Substitutions in a minibinder against a Hyphomicrobiales SCP domain-containing protein

The target was an SCP domain-containing protein from Hyphomicrobiales.

Target sequence: MFNAHPNRFFALALLALTLASCAQGPAFQEPALYTNLNQDGVTVNPQEALSIINSYRRNNGLNALTLDSKLAAAAQEQADAMAAADKVSHSLTRNQTLKKRLDRANYDAAIAAENISAGYWTLAEAFSGWRDSKGHNANMLRKGVTQMGIATQFRGNAKYKVFWALVLAKPAEPRPAQPLSQTRPSALFAQ

Starting binder sequence: METMTKEEFEEMLKFFEFIAKRRGKEFKKPKLKDFLKFKKELKAKGVSSDEISIEFFYKYSKKKK

A model of the two together, with the target as the first chain:
């Protein structure tokens, strides 16, 4: 009785493992551009976001950007706030304006712009949605910006599920000590 | 007086149809006038311009029968 099944069971297990390996083949992984962010603990890949935005900027004759950790922190604060409120707004309160978020992140901007959205589950969707919106597109193609940060937040019980913030900026030059009579124009903030 | 062209609207429809299909849904393609009316109504209710596009997607993205 016991010996009647060991070889057949072992052969079936080995065949199932072999078929599973053949059926899977080389792992076909979706590019990070299509990673589904509508799930807990999954966030946008900032290097993939940088790649698609820099390709887009290059095709429009613009300089490449670099990732900046302070801009990422400002973007993350925004994505978290929108997820907590289940609402899309550049400033959910007067203390959460882009300028104030940058100040808290210790980023002194000469130029800053922000794209927000929600309800897109992949980087490809968010980028395409921004490109197809005049204001958002203008921000991605903003002349003079040199750095970016991007963040997402997932909230499973929210209407929108996935909340997005992209911040593009140029840091302010250190102010010369001497020409204090020249007022620096307010940083250019676009939303 | 919205400035969106018919071509821009058709690209938005193609984009939303693509998203709906990937989610196993059907996007019921409204006309430009329906979008402009929807946008005006949501703006009057204080809905941000950043929410309007995704709200439009949700309104016209329906479960397949």
């Amino acid at each position: 009785m016991f010996n009647a099944h060991p070889n057949r069971f072992f052969a079936l297990a080995l065949l199932a493992l072999t078929l599973a390996s053949c059926a899977q083949g080389p792992a076909f992984q979706e590019p990070a551009l299509y990673t589904n962010l509508n799930q807990d603990g999954v966030t946008v890949n900032p290097q993939e976001a940088l790649s698609i935005i820099n390709s887009y900027r290059r095709n429009n004759g613009l300089n490449a950007l670099t990732l900046d950790s302070k801009l990422a922190a400002a973007a993350q604060e925004q994505a978290d706030a929108m997820a907590a409120a289940d609402k899309v707004s550049h400033s959910l309160t007067r203390n959460q304006t882009l300028k104030k978020r940058l100040d808290r992140a210790n980023y002194d901007a000469a130029i800053a712009a922000e794209n927000i959205s929600a309800g897109y589950w992949t980087l490809a969707e968010a980028f395409s949605g921004w490109r197809d919106s005049k204001g958002h597109n203008a921000n991605m193609l903003r002349k003079g910006v040199t750095q970016m940060g991007i963040a997402t937040q997932f909230r499973g019980n929210a209407k929108y599920k996935v909340f997005w913030a992209l911040v593009l900026a140029k840091p302010a030059e250190p102010r010369p000590a001497q020409p204090l009579s020249q007022t620096r124009p307010s940083a250019l903030f676009a939303q | 007086m919205e400035t969106m062209t018919k071509e821009e609207f058709e690209e938005m429809l193609k984009f939303f149809e693509f998203i709906a299909k990937r989610r196993g849904k059907e996007f019921k393609k409204p006309k430009l006038k329906d979008f402009l009316k929807f946008k005006k109504e949501l703006k009057a209710k204080g809905v941000s311009s950043d929410e309007i596009s995704i709200e439009f997607f949700y309104k016209y993205s329906k479960k397949k029968k």

All structures and changes in binding described here were computed by a structure prediction model, and none was measured.

The first step, F15W in the binder's first helix, ranked far worse than the starting design. Phe15 had rested against Tyr120, Glu125, Ser128 and Gly129 of the target. Trp15 retained only Ser128 and added a hydrogen bond to Asp132. The larger ring probably could not settle into the same space, and one new hydrogen bond did not appear to compensate.

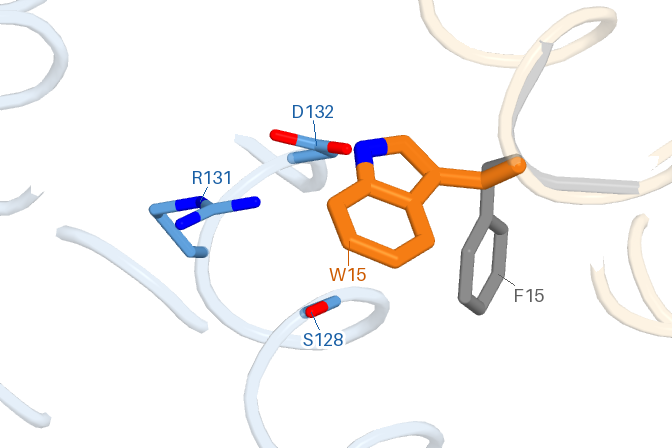
F15W near target Ser128, Arg131 and Asp132, with the old binder laid onto the new pose, the old side chain in gray, the new one in orange and target residues in blue. Each close-up shows one of several predicted models, with close polar atoms joined by dashes; some don't hold up in repeat predictions, and the text doesn't count them.

I54M, in the third helix, was predicted to bind better and became the baseline. Met54 touched the same target residues as Ile54, namely Gly119, Tyr120 and Tyr160. Nearby, the binder's Glu55 gained packing against target Lys159 and its Tyr58 gained a hydrogen bond to the Lys159 backbone, while its Glu51 lost a hydrogen bond to Tyr160. The flexible, unbranched methionine may have fitted the aromatic surface more easily and let the helix sit more snugly.

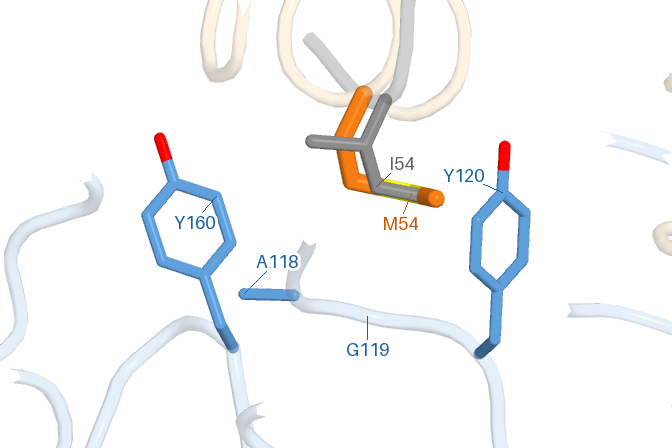
I54M with target Ala118, Gly119, Tyr120 and Tyr160.

F15Y ranked far below the new baseline. Tyr15 stayed on target Ser128, touched Phe9 and Glu125, and formed a hydrogen bond to the Glu125 backbone, but gave up Tyr120 and Gly129. Binder residues Ile19, Asp50 and Glu55 also lost packing contacts. Accommodating the added hydroxyl seems to have displaced the ring, so that this larger aromatic, like tryptophan, came away from Tyr120.

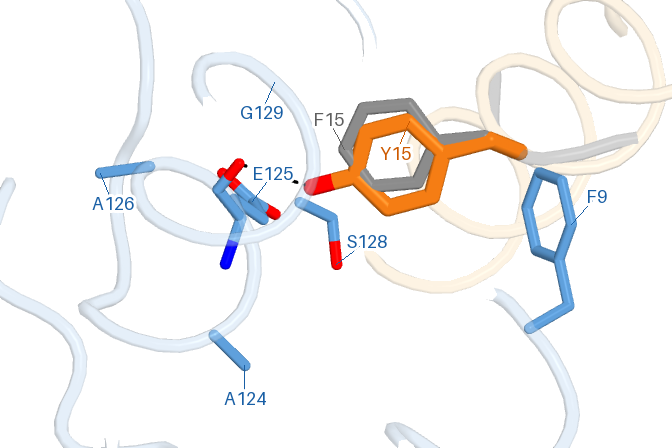
F15Y with target Phe9, Ala124, Glu125, Ala126, Ser128 and Gly129, the old binder laid onto the new pose.

With R23K, also in the first helix, predicted binding was far worse. Arg23 had formed a hydrogen bond to the backbone of target Gly119, lain against Trp121 and made a salt bridge with Glu125. The lysine variant could not be placed reliably on the target. Lysine keeps the positive charge, so the result suggested a need for arginine's longer reach and its flat guanidinium group, which can engage several partners at once.

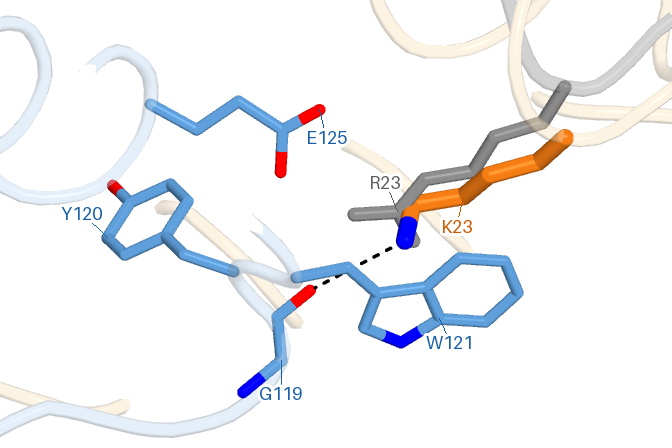
R23K with target Gly119, Tyr120, Trp121 and Glu125.

The next step, I19Y, ranked far worse. Ile19 had packed against target Tyr120 and Glu125 from the first helix. Tyr19 kept Glu125 and hydrogen-bonded to Ser128, but left Tyr120, and the binder shifted on the target. New contacts appeared elsewhere, including one between binder Arg22 and target Tyr34, while Phe15 lost its hold on Tyr120 and Gly129. The ring was probably too bulky for a position where the helix lay close to the target.

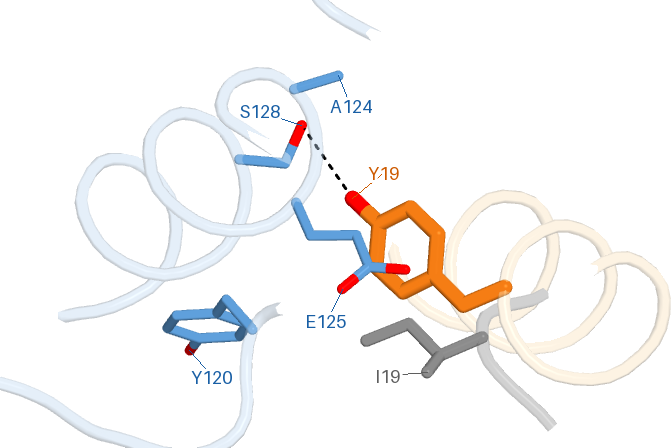
I19Y with target Tyr120, Ala124, Glu125 and Ser128.

T3S, in the binder's N-terminal loop, left the ranking essentially unchanged and was not retained. Thr3 had only grazed target Lys134, and Ser3 had no consistent partner. The packing of binder Glu55 on Lys159 also disappeared, at no evident cost. Removing a methyl group at the edge of the interface appeared to matter little.

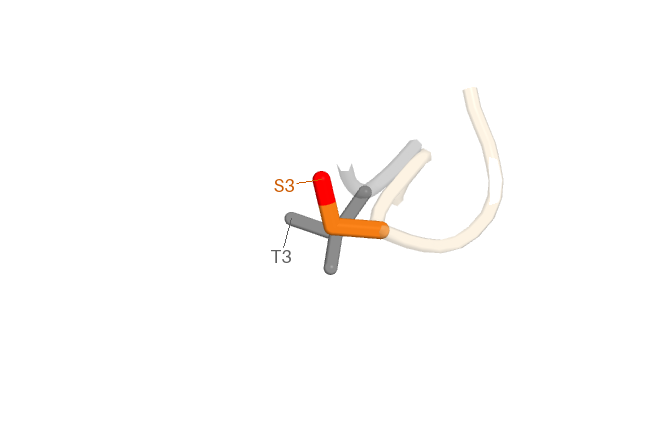
T3S, with no target residue near enough to be drawn.

I19D was predicted to bind far worse than the baseline. The packing of Ile19 on target Tyr120 and Glu125 gave way to a model with no dependable binding arrangement. Aspartate would remove nonpolar surface and put a negative charge beside Glu125, and either change could be costly. Taken with the tyrosine result, this pointed to a compact hydrophobic residue at position 19.

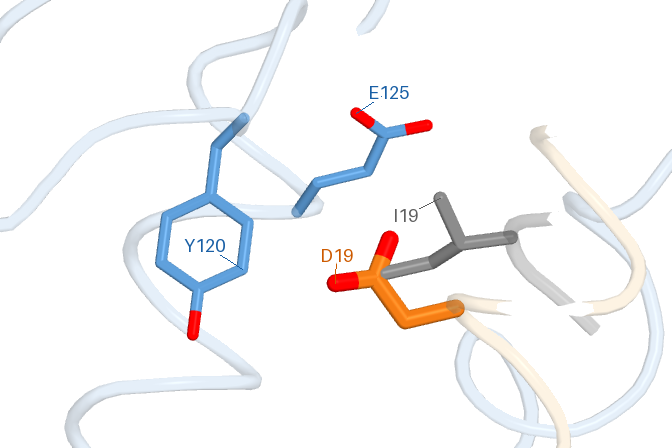
I19D with target Tyr120 and Glu125.

M54Q ranked worse. Gln54 still met target Gly119 and Tyr120 and picked up Ala118, but no longer reached Tyr160. Binder Tyr58 lost both its packing and its hydrogen bond at Lys159, and Glu55 lost its packing there as well. Glutamine is about as long and flexible as methionine, so its polar amide was the likely drawback between the two tyrosines. Met54 stayed in the baseline.

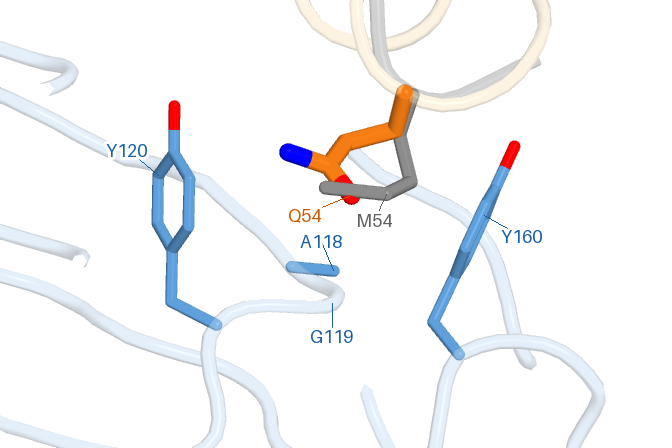
M54Q with target Ala118, Gly119, Tyr120 and Tyr160.

E51V, in the loop before the third helix, ranked better and was carried forward with I54M. Glu51 had packed on target Val88 and Tyr160 and made a hydrogen bond to the Val88 backbone. Val51 kept both packing partners without that bond, and binder Ile19, Asp50 and Glu55 each lost a packing contact. The improvement therefore did not come from additional contacts. A small nonpolar side chain plausibly suited this hydrophobic spot better than a carboxylate, which is costly to remove from water.

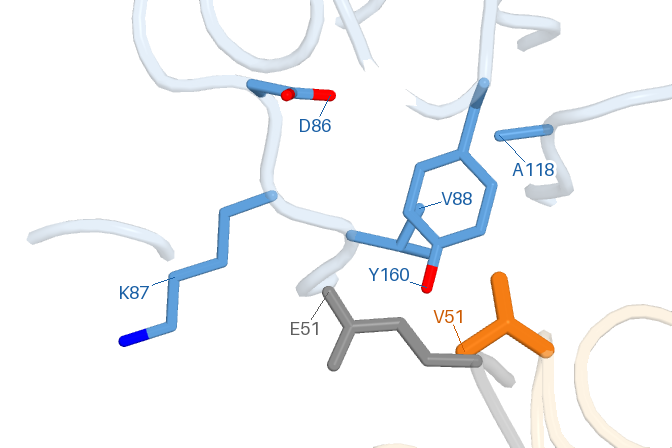
E51V with target Asp86, Lys87, Val88, Ala118 and Tyr160.

At the neighboring loop position, D50R lowered the ranking sharply. Asp50 had packed on target Ile116 and His136 and formed a hydrogen bond with His136. Arg50 kept Ile116 but turned to Val88 and His90, hydrogen-bonding to the latter and leaving His136 altogether. The site appeared to prefer a short acidic group, although the effects of length and charge could not be separated.

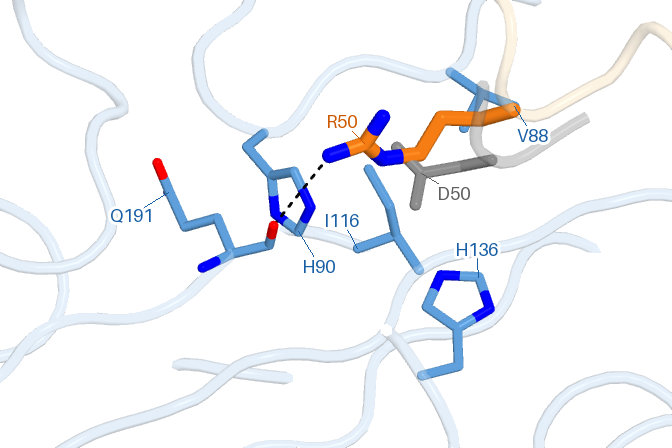
D50R with target Val88, His90, Ile116, His136 and Gln191.

R23K was then tried on the baseline containing I54M/E51V, and again ranked far worse. This time a bound arrangement was obtained, in which Lys23 lay against target Trp121 but made neither the Gly119 backbone hydrogen bond nor the Glu125 salt bridge. Binder Ile19 regained its contact with Tyr120, which did not rescue the design. The result supported the inference that the polar interactions of Arg23 were central to its contribution.

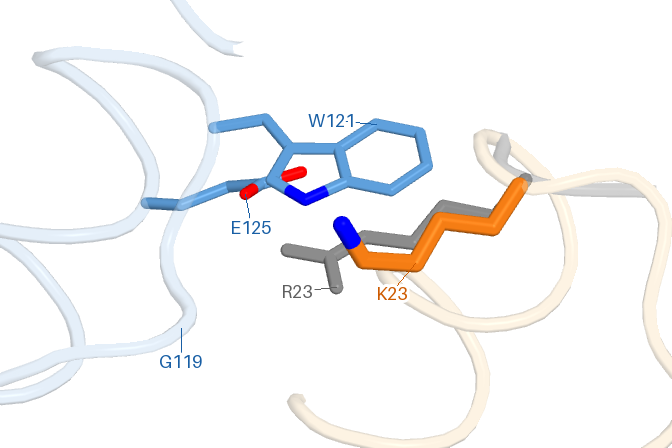
R23K with target Gly119, Trp121 and Glu125, the old binder laid onto the new pose.

F15R was predicted to bind better and joined I54M/E51V in the baseline. Of the four target residues packed by Phe15, Arg15 kept only Ser128 as a packing partner, but it formed a hydrogen bond with Tyr120 and a salt bridge with Asp132. Binder Ile19 also returned to Tyr120. Tryptophan had reached Asp132 too, but without a charge and at the expense of Tyr120. A slender, flexible cation could apparently span both residues and complement the acidic target helix in a way the larger rings had not.

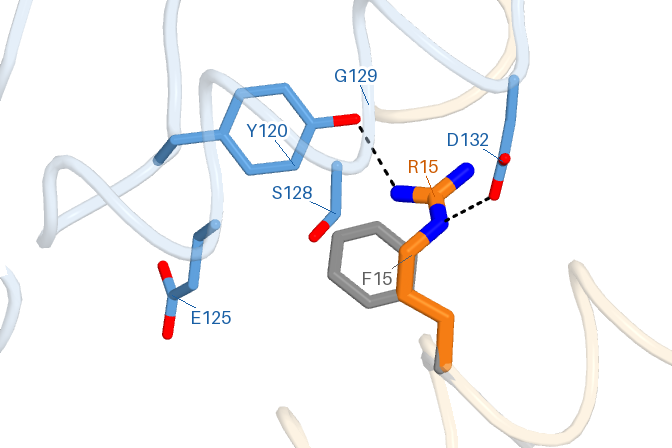
F15R with target Tyr120, Glu125, Ser128, Gly129 and Asp132.

V47L, in the loop leading to Asp50, ranked worse. Neither valine nor leucine made a lasting contact with the target, so direct contacts did not explain the result. Elsewhere, binder Ser48 lost its packing on target Val88, Ile19 lost Tyr120, and Arg22 lost a salt bridge with Glu125. The substitution may have acted indirectly, by altering the loop and the way the binder was seated.

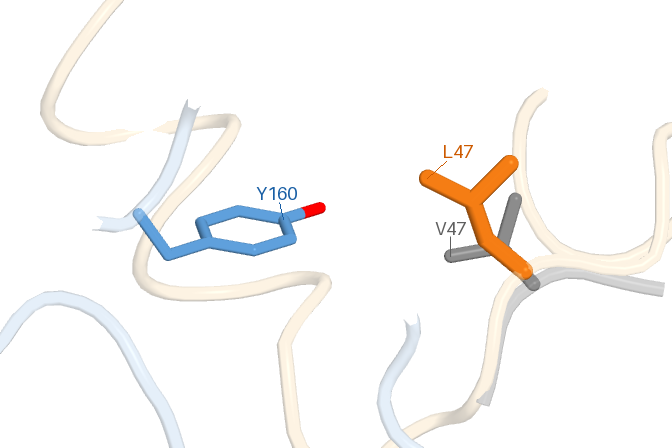
V47L with target Tyr160.

E55D, in the third helix, ranked about level with the baseline. Like Glu55, Asp55 formed a salt bridge with target Lys159 and both packed on and hydrogen-bonded to Tyr160, although binder Met54 lost its contact with that tyrosine. Either length of acidic side chain seemed adequate, and Glu55 was kept.

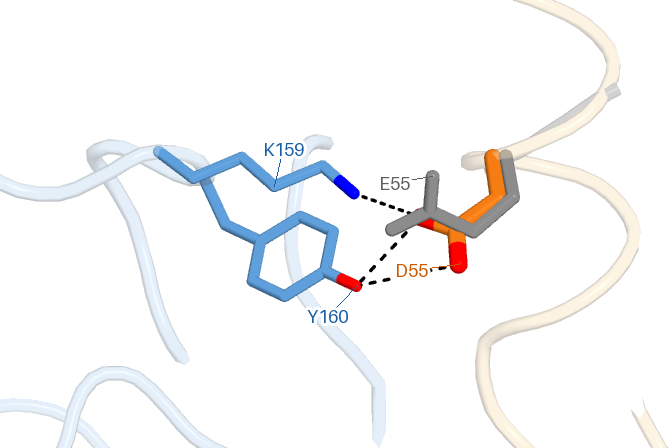
E55D with target Lys159 and Tyr160.

One helical turn farther along, Y58F made no appreciable difference to predicted binding. Phe58 lay against target Lys159 and Tyr160 just as Tyr58 had. The ring thus appeared to supply the useful contact, with little contribution from the hydroxyl in this baseline. Tyr58 remained in place.

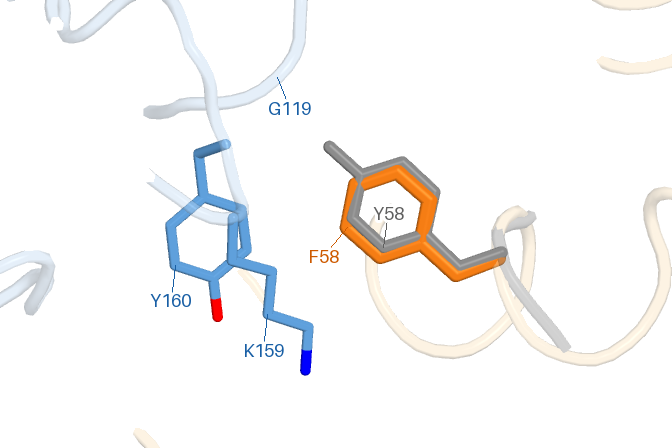
Y58F with target Gly119, Lys159 and Tyr160.

R23Y ranked far worse. The contacts of Arg23 with target Gly119, Trp121 and Glu125 had no counterpart in the variant, for which the model found no convincing placement. Tyrosine might pack against a tryptophan, but it cannot provide the salt bridge or the multiple hydrogen bond donors of arginine. As with lysine, offering only part of that chemistry seemed insufficient.

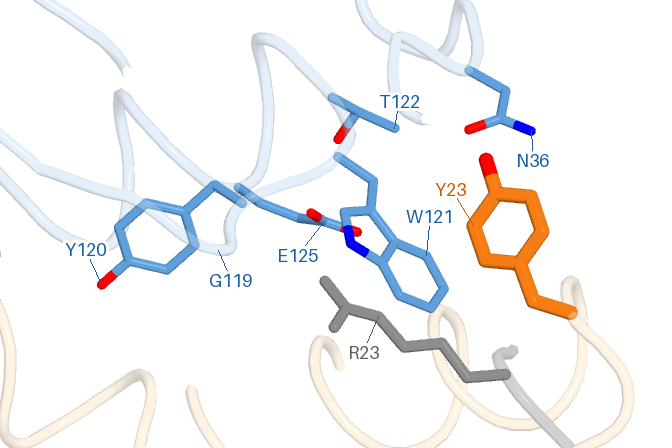
R23Y with target Asn36, Gly119, Tyr120, Trp121, Thr122 and Glu125.

The best design overall carried F15R/E51V/I54M. It ranked far better than the starting design, and its interface was predicted with confidence.

Final binder sequence: METMTKEEFEEMLKRFEFIAKRRGKEFKKPKLKDFLKFKKELKAKGVSSDVISMEFFYKYSKKKK

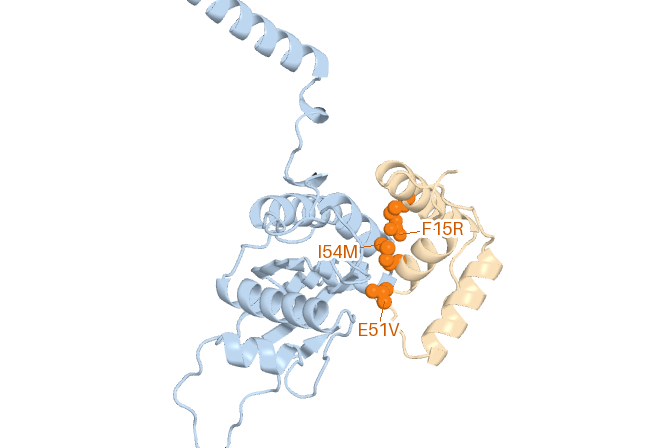
The whole final complex, with the target in pale blue, the binder in pale orange and the side chains that differ from the start as orange spheres.

Against this target, the predictions favored a first helix that presented positive charge to the acidic residues Glu125 and Asp132. Binder position 23 needed arginine to engage Gly119, Trp121 and Glu125 together, and arginine was also the best residue tried at position 15, where it linked Tyr120 to Asp132. Binder Arg22, which was not varied, added a further salt bridge to Glu125. Between the arginines, position 19 did best with the compact, hydrophobic isoleucine against Tyr120.

On the other side of the interface, the predictions favored nonpolar side chains facing target Val88, Tyr120 and Tyr160, with valine at binder position 51 and methionine at 54. These were flanked by a short acid at 50 for target His136, either acid at 55 for Lys159, and tyrosine or phenylalanine at 58 against Lys159 and Tyr160. The predictions disfavored larger aromatics at 15, a bulky or acidic residue at 19, lysine or tyrosine at 23, arginine at 50, a polar amide at 54 and leucine at 47. A new hydrogen bond was a poor guide by itself, since several substitutions gained one while giving up existing contacts and ranked far worse.